The target was a PIN domain-containing protein from Nitrospirota.

Target sequence: MPASAKASWPPISRIRKRKKPMKMLILDSYALLCLFDKKRKAEKDAVMKYLEDAGRGKIKLYISKINEGEVFYKLYKYFGEEIATGFRADLKRGMFPLHVVSVNDKRVDDASVIKAKYPVSYADAFCIELAKDMNLPVVTGDPEFASVRELITVQPLVD

Starting nanobody, numbered sequentially along the chain: QVQLQESGGGLVQPGGSLRLSCAASGFTVSDVVMRWYRQAPGEEREFVAFIIPIGDRINYADSVKGRFTISRDNGKNTLYLQMNSLKPEDTAVYFCVAMLGFGDTSWGQGTQVTVSS

This is the structural model for those sequences.
Amino acid sequence: MPASAKASWPPISRIRKRKKPMKMLILDSYALLCLFDKKRKAEKDAVMKYLEDAGRGKIKLYISKINEGEVFYKLYKYFGEEIATGFRADLKRGMFPLHVVSVNDKRVDDASVIKAKYPVSYADAFCIELAKDMNLPVVTGDPEFASVRELITVQPLVD
Amino acid sequence: QVQLQESGGGLVQPGGSLRLSCAASGFTVSDVVMRWYRQAPGEEREFVAFIIPIGDRINYADSVKGRFTISRDNGKNTLYLQMNSLKPEDTAVYFCVAMLGFGDTSWGQGTQVTVSS
């Protein structure tokens, strides 16, 4: 009988607890918009810290494409087309360490159920759906998310 | 308490150079979108350049690309506009603009640049 059938299993180094669980978090549009608002200095600094940590590979950050679209149209309306298109281009080029998650039919179906059951905007329902699907916390300062604490973990941007 | 003070304007010959400065107080220039605008007599305000703090994205109006450079010095909390190869059509009042939030924009008083032989 071959006694070497993965006996002692591949080198202990592979299972030697070198890998820490990668912390993964979802941002909503509120969080990203804080980057552009001087009056939200503490929240802006918190978002910058998350982005720095993600850029160093310590965490992973996600946002629904729907919430990315909200950031875009707010920037376009208040800061102009050049800034909005530039920000979107920077996301696509990886200048921000933030993964934009696409929307498919299943996400729309699931988000619509969330919208029907909770007093949240339709756009927030997509953020909530993503958090539920990925089993990840949302980091935000938007008080609307208080209504969904039974569904998902919500972390405040500042304590 | 938000204040923007432009300086460095003046009279210069065509082909010359000027550096405009915008000293800021009440906020940190590296935290907000900063812009330069200009307005010639009888004309609408014209975009010149902006710098976005996130990713340090810079953009210029086509009329000034390759001749003007926007920059900032965070230690001095100051925005700059280096203007080279100046032309008579660059004659205008130049404004430093801070976009502090949604619907919260602050303008300096402006500094005159005159390009004339």

All structures and binding changes here came from computer prediction, and none was measured experimentally.

The first candidate carried L100A in CDR3, where Leu100 rested against the target's Lys38 and formed a backbone-to-backbone hydrogen bond with it. Predicted binding was essentially unchanged, so the starting nanobody remained the best design so far. Alanine kept both interactions, and the binder's Val32 also reached Lys38. The leucine side chain probably mattered little, since a backbone bond does not depend on it.

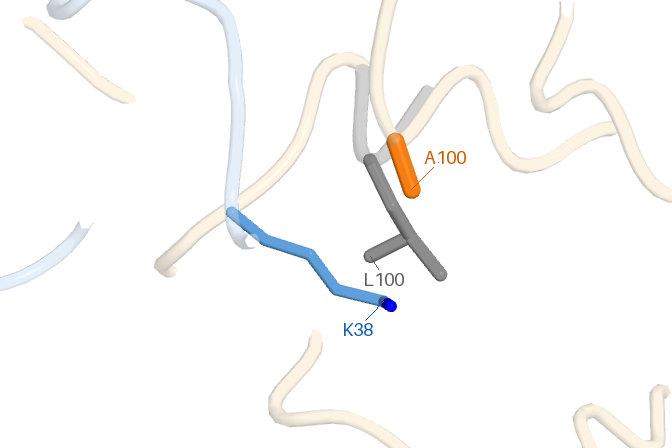
L100A beside Lys38, with the old side chain in gray, the new one in orange and target residues in blue. Dashes in these pictures mark polar contacts in a single prediction; the text goes by what most predictions agree on, which may be fewer bonds.

The second candidate combined I52V, G101Y and F102L. Ile52 in CDR2 touched the target's Ile83, while in CDR3 Gly101 grazed Phe36, Asp37 and Phe79, and Phe102 sat among Leu33, Phe36, Lys74, Leu75, Tyr78 and Phe79. The result was a predicted loss. The model could not place this binder reliably, leaving no new contacts to inspect. Crowding at 101 or poorer filling at 102 was plausible, but the mutations could not be separated.

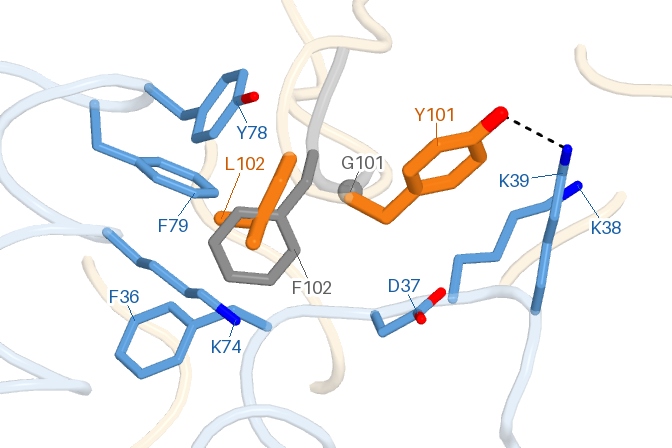
F102L and G101Y near the target's Phe36, Asp37, Tyr78 and Phe79.

Next came D31F, I54F and L100E. Asp31 in CDR1 formed salt bridges with the target's Lys41 and Lys44, plus a backbone hydrogen bond to Lys44. Ile54 in CDR2 lay against Leu35, Phe36 and Phe96, and Leu100 against Lys38. Together they gave a predicted loss. With no dependable binding arrangement, the damage could not be traced to any one mutation.

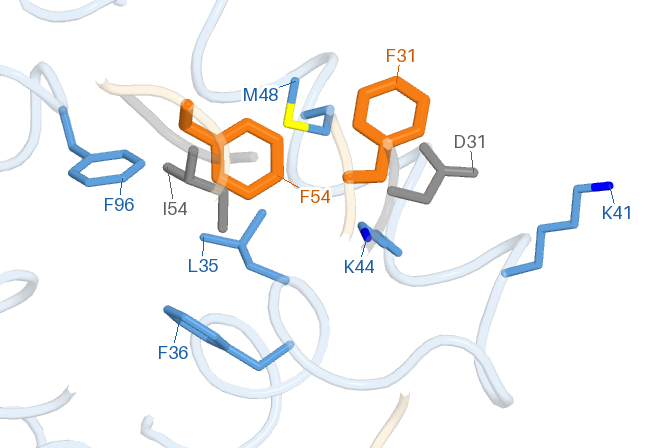
I54F and D31F with the target's Leu35, Phe36, Lys41, Lys44 and Phe96.

F102M then changed only the CDR3 phenylalanine nestled among the target's Leu33, Phe36, Lys74, Leu75, Tyr78 and Phe79. This was a predicted loss, and the binder's placement became uncertain. Methionine is hydrophobic but flexible, so this aromatic-rich pocket probably needed the shape of a flat, rigid ring as well as a greasy surface.

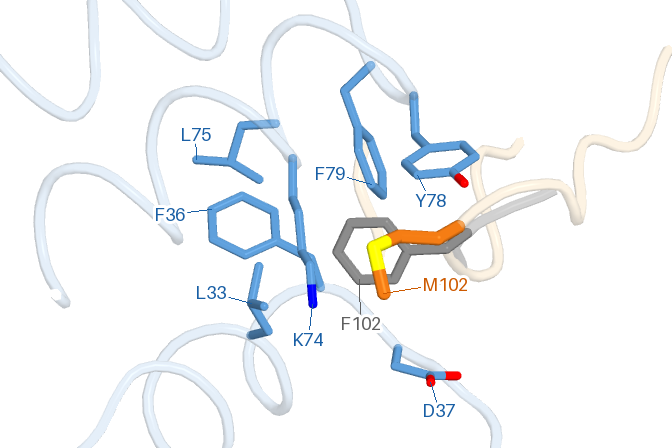
F102M among the target's Leu33, Phe36, Leu75, Tyr78 and Phe79.

The fifth candidate had G55E, R57K and N59M, all in CDR2. Gly55 had no consistent partner, Arg57 formed a salt bridge with the target's Asp90 close to the like-charged Arg93, and Asn59 brushed Glu82. The prediction hardly moved, and the mutations were not kept. Glu55 found no partner either, Lys57 reproduced both the salt bridge and the nearby repulsion, and Met59 leaned on Glu82. The chemistry of the interface had apparently changed very little.

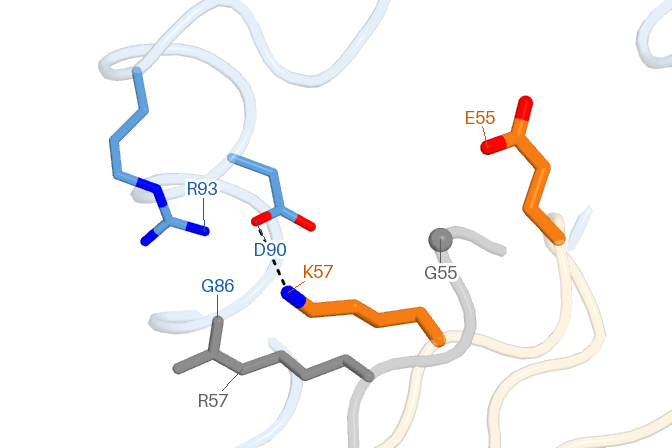
R57K and G55E with the target's Gly86, Asp90 and Arg93.

Another candidate joined I52V to G103R and D104I in CDR3. Ile52 contacted the target's Ile83, whereas Gly103 and Asp104 only skimmed Tyr78 and Lys39, respectively. A predicted loss followed, without a trustworthy model of the complex. Adding a positive charge and removing a negative one near the target's lysines may have been unfavorable, though no mutation was tested alone.

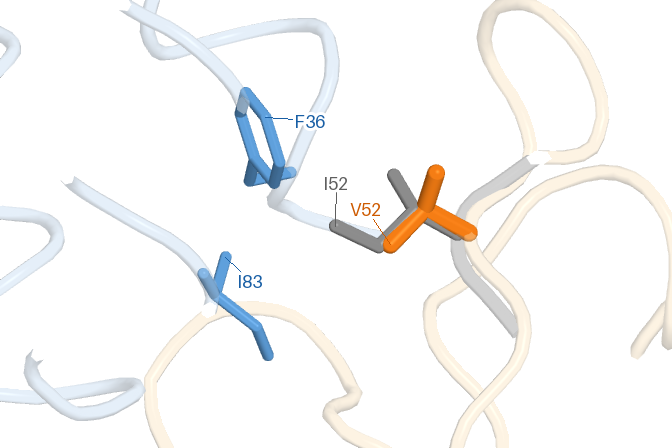
I52V near the target's Phe36 and Ile83, with the variant laid onto the earlier design's pose.

G26R and G101L replaced glycines that made only glancing contact, Gly26 in CDR1 with the target's Lys38 and Gly101 with Phe36, Asp37 and Phe79. The pair produced a predicted loss and no settled binding position. Arginine could have repelled Lys38, or leucine could have lacked room at 101.

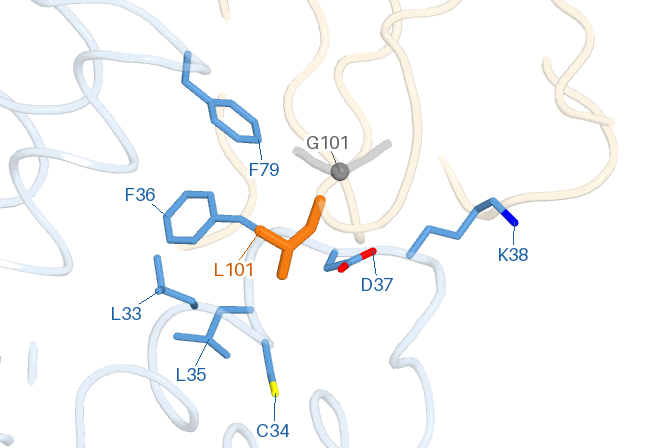
G101L near the target's Leu33, Phe36, Asp37 and Phe79, with the variant overlaid on the earlier design's pose.

The eighth candidate paired I54V with G101F, shortening the side chain against the target's Leu35, Phe36 and Phe96 and adding a ring where glycine grazed Phe36, Asp37 and Phe79. It came out as a predicted loss, with the docking uncertain. Replacing Gly101 was a recurring suspect, although reduced hydrophobic contact at 54 could also have contributed.

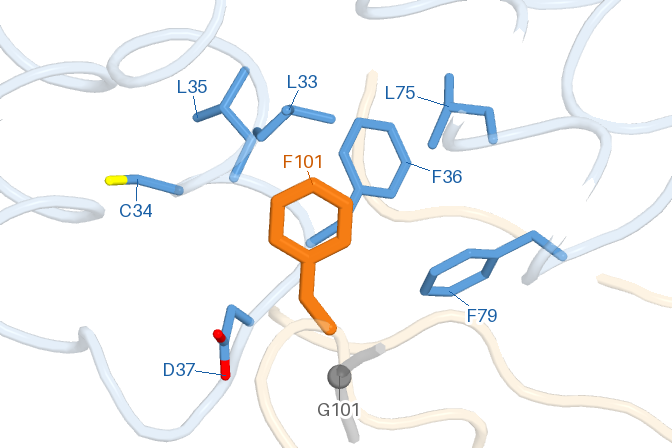
G101F near the target's Phe36, Asp37, Leu75 and Phe79, superimposed on the earlier design's pose.

R57H altered the CDR2 arginine that paired with the target's Asp90 near Arg93. There was neither a predicted gain nor a predicted loss, and arginine stayed. Histidine lay against Asp90 and hydrogen-bonded to it. Giving up the salt bridge may have been offset by this bond and by relief of the repulsion from Arg93.

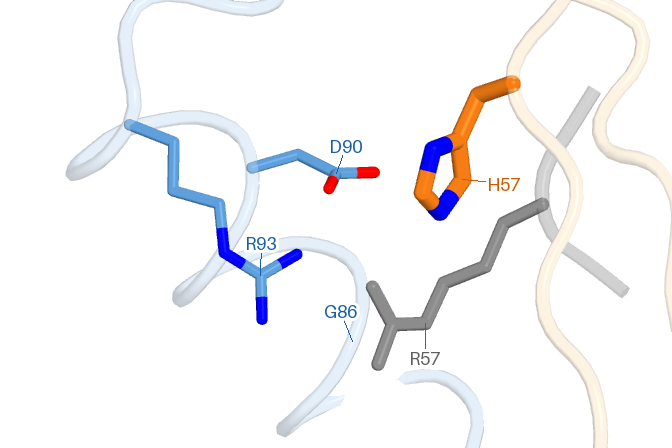
R57H with the target's Gly86, Asp90 and Arg93.

G101D changed only the glycine lying lightly against the target's Phe36, Asp37 and Phe79. On its own it brought a predicted loss and left the binder without a reliable placement. Repulsion from Asp37 was possible, but the candidates with uncharged replacements had also fared badly. More likely, this spot had no room for a side chain, or the loop needed a backbone shape that glycine adopts most easily.

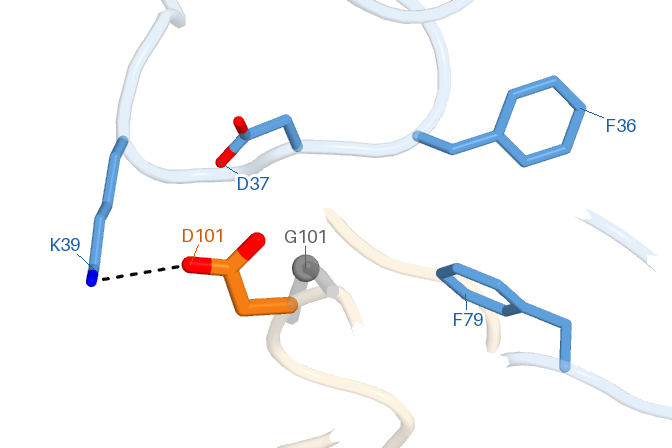
G101D beside the target's Phe36, Asp37, Lys39 and Phe79.

In the next candidate, F50K replaced a CDR2 ring that rested on the target's Glu82 and Ile83. The model returned a predicted loss and no convincing complex. Lysine might have been expected to pair with Glu82, so the contacts did not readily explain this. A long, positively charged side chain may simply have fitted poorly here.

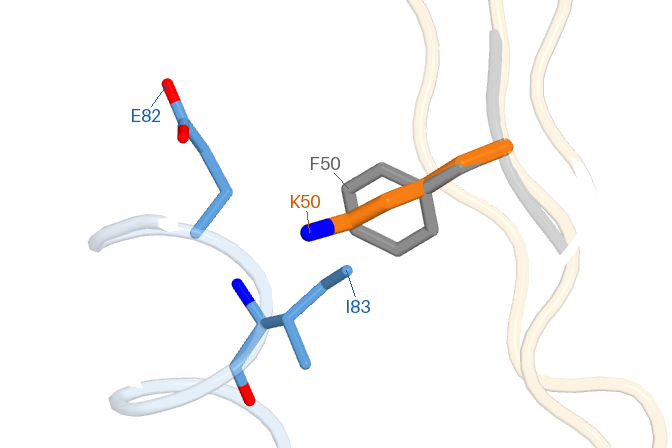
F50K near the target's Glu82 and Ile83, with the variant placed on the earlier design's pose.

F102A removed the CDR3 ring from the pocket lined by the target's Leu33, Phe36, Lys74, Leu75, Tyr78 and Phe79. That meant a predicted loss, with no well-defined binding mode. Alanine would have left the pocket largely empty, which, together with the methionine result, suggested that Phe102 was an anchor.

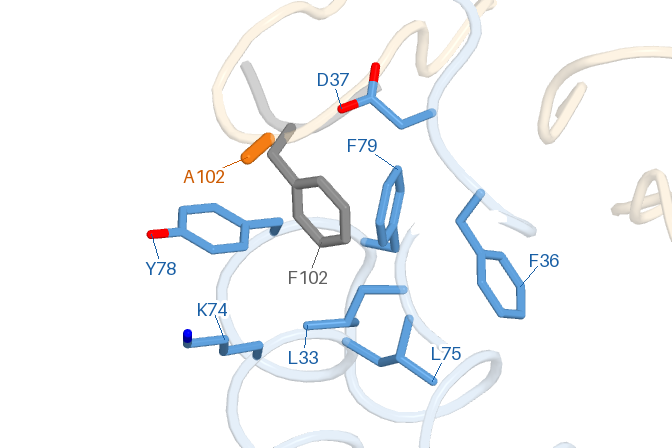
F102A with the target's Leu33, Phe36, Lys74, Leu75, Tyr78 and Phe79.

The thirteenth candidate carried F27V, G101H and F102Y. Phe27 in CDR1 leaned on the target's Lys38, Gly101 skimmed Phe36, Asp37 and Phe79, and Phe102 filled the neighboring pocket. The combination registered a predicted loss and could not be docked with confidence. Losing Gly101 might have been enough, so this did not show whether the pocket could accept tyrosine's extra hydroxyl.

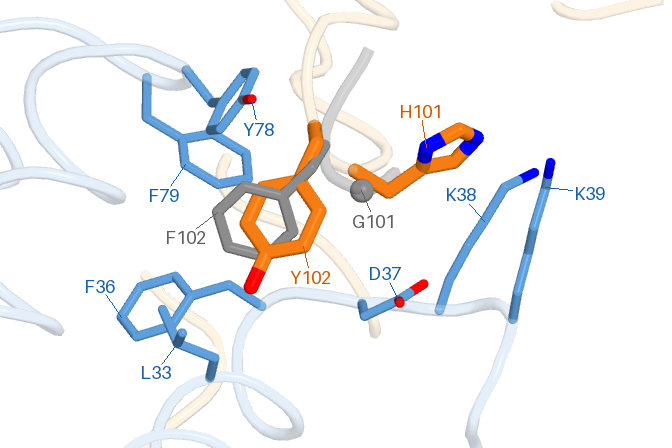
F102Y and G101H near the target's Leu33, Phe36, Asp37, Tyr78 and Phe79.

D31N neutralized the CDR1 aspartate that formed salt bridges with the target's Lys41 and Lys44. Predicted binding held about level, so the starting nanobody was still the best design so far. Asparagine lost both salt bridges but retained the backbone hydrogen bond to Lys44. Elsewhere, the binder's Phe47 met Glu82, and its Arg57 was no longer close to Arg93. The salt bridges seemed dispensable, as charge pairs exposed to water often are.

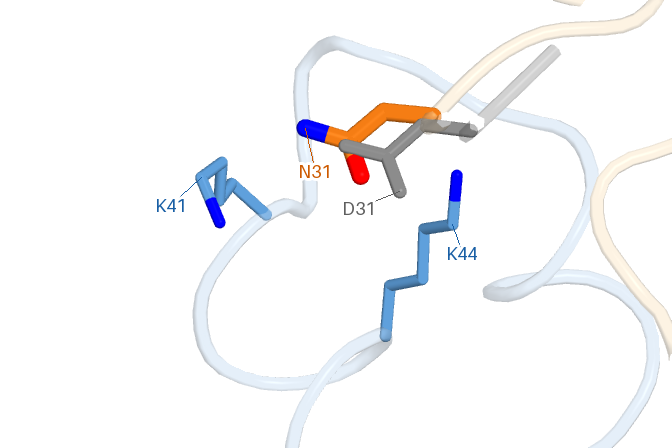
D31N beside the target's Lys41 and Lys44.

V33I, P53F and G55L were tried together. Val33 in CDR1 touched the target's Phe36, Phe79 and Ile83, while Pro53 and Gly55 in CDR2 had no lasting contact. This was a predicted gain, and the candidate became the best design so far. Ile33 kept valine's partners, Phe53 reached Leu35, Phe36 and Lys44, and Leu55 settled against Asp90, Met95 and Phe96. Covering more of the target's hydrophobic surface probably helped, though the credit belonged to the set as a whole.

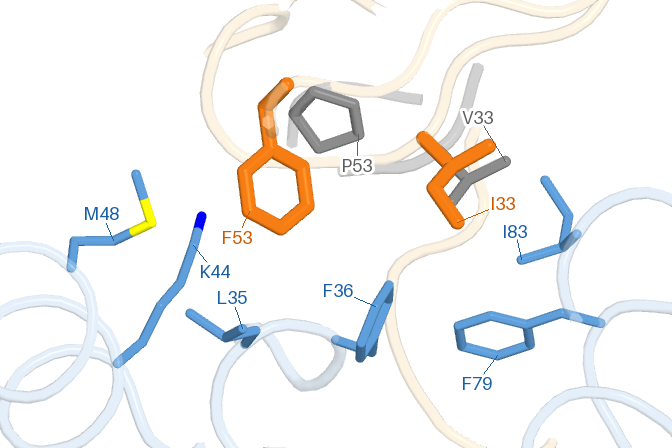
V33I and P53F with the target's Leu35, Phe36, Lys44, Phe79 and Ile83.

On that background came F50D, I54W and I58T in CDR2. Phe50 now touched the target's Ile83, Ile54 lay against Leu35, Phe36 and Phe96, and Ile58 had no regular partner. Another predicted gain resulted, and all three were carried forward. Trp54 rested against Phe87 and Phe96, Asp50 only brushed Ile83, and Thr58 made no consistent contact. The binder's Asp31 lost its salt bridge to Lys44, and Leu55 left Phe96.

Tryptophan's broad ring may have suited this aromatic patch, but its effect was not isolated. Position 50 evidently did not require a ring in this setting, so the earlier trouble with lysine may have reflected its length or charge.

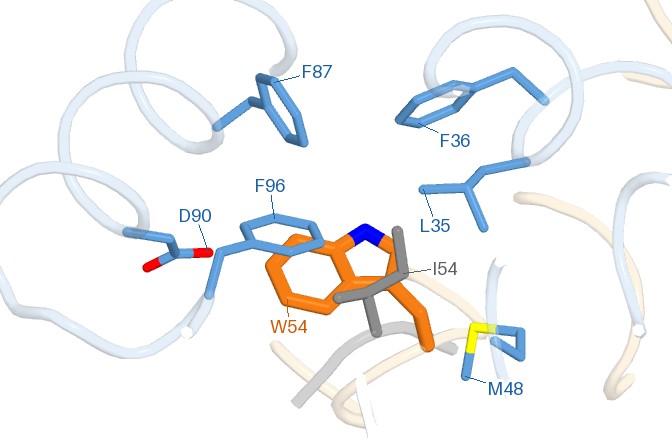
I54W among the target's Leu35, Phe36, Phe87, Asp90 and Phe96.

I52S was then added alone, replacing the CDR2 isoleucine that pressed on the target's Ile83 with a small polar residue. The predicted gain was large, making this the best design so far. Serine itself scarcely reached Ile83, but the binder's Trp54 now contacted that residue and hydrogen-bonded to Asp90. The binder's Arg57 also came to rest on Gly86, giving up its close packing against Asp90. The smaller side chain probably let the remodelled loop seat better, so the benefit may have depended on the mutations already present.

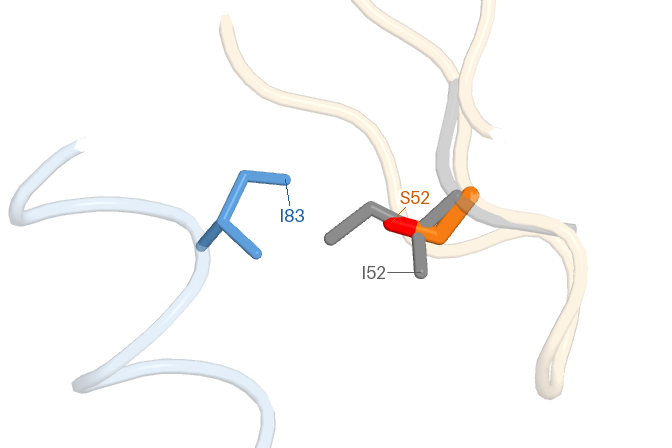
I52S beside the target's Ile83, with the old binder laid onto the new pose.

The eighteenth candidate added F27D and D104Y. Phe27 in CDR1 lay against the target's Lys38, and Asp104 in CDR3 by now formed a salt bridge with Lys39. The pair delivered a predicted gain and was kept. Asp27 still touched Lys38, and Tyr104 lay against Lys39. The binder's Thr28 gained a backbone hydrogen bond to Lys38, and Asp31 formed a salt bridge with Lys38 and leaned on Lys44, while Trp54 lost contact with Ile83. A more acidic CDR1 may have suited this lysine-rich edge, and tyrosine can cover a lysine's hydrocarbon stem, but the two contributions could not be separated.

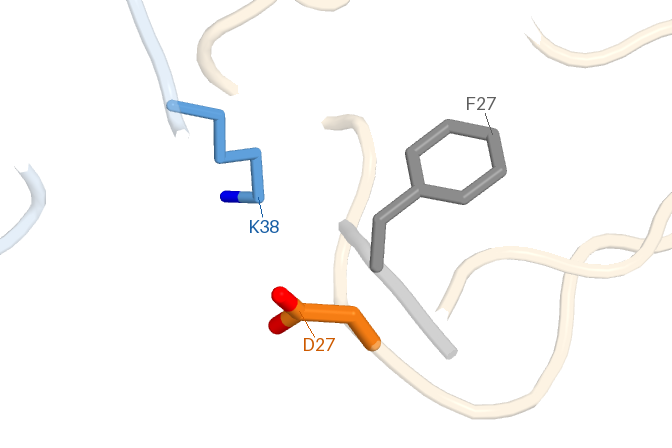
F27D beside the target's Lys38.

That candidate was the best design overall, with a confidently modelled interface and a large predicted gain over the start. It carried F27D, V33I, F50D, I52S, P53F, I54W, G55L, I58T and D104Y.

Final sequence: QVQLQESGGGLVQPGGSLRLSCAASGDTVSDVIMRWYRQAPGEEREFVADISFWLDRTNYADSVKGRFTISRDNGKNTLYLQMNSLKPEDTAVYFCVAMLGFGYTSWGQGTQVTVSS

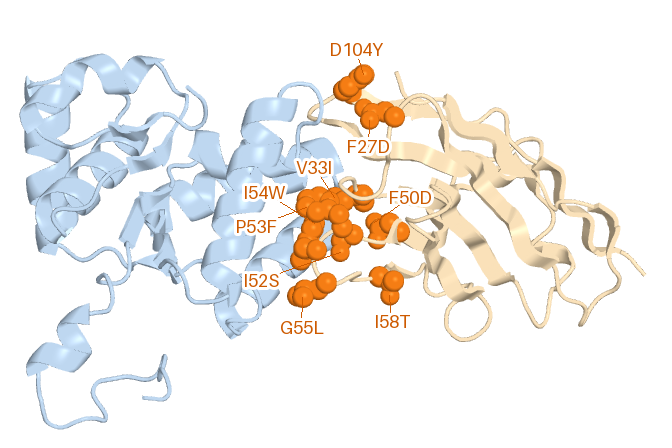
The whole final complex, with the target in pale blue, the binder in pale orange and side chains that differ from the start as orange spheres.

For this target, the predictions favored a binder with phenylalanine at 102, filling the pocket around the target's Leu33, Phe36, Leu75, Tyr78 and Phe79, and glycine beside it at 101. They also favored, as a group, hydrophobic side chains across the adjoining target surface: Ile33 on Phe36, Phe79 and Ile83, Phe53 on Leu35 and Phe36, Trp54 on Phe36, Phe87 and Phe96, and Leu55 on Met95. With those in place, a small serine at 52 was strongly preferred to isoleucine.

Around the edges, the best prediction had the binder's Asp27, Thr28, Asp31 and Leu100 backbone gathered at the target's Lys38, Tyr104 against Lys39, and Trp54 and Arg57 bonded to Asp90. Binder positions 31, 57 and 100 tolerated the milder substitutions tried, which suggested that hydrophobic fit mattered more than any one salt bridge. The predictions argued against putting lysine at 50, giving position 101 a side chain, or removing the ring at 102.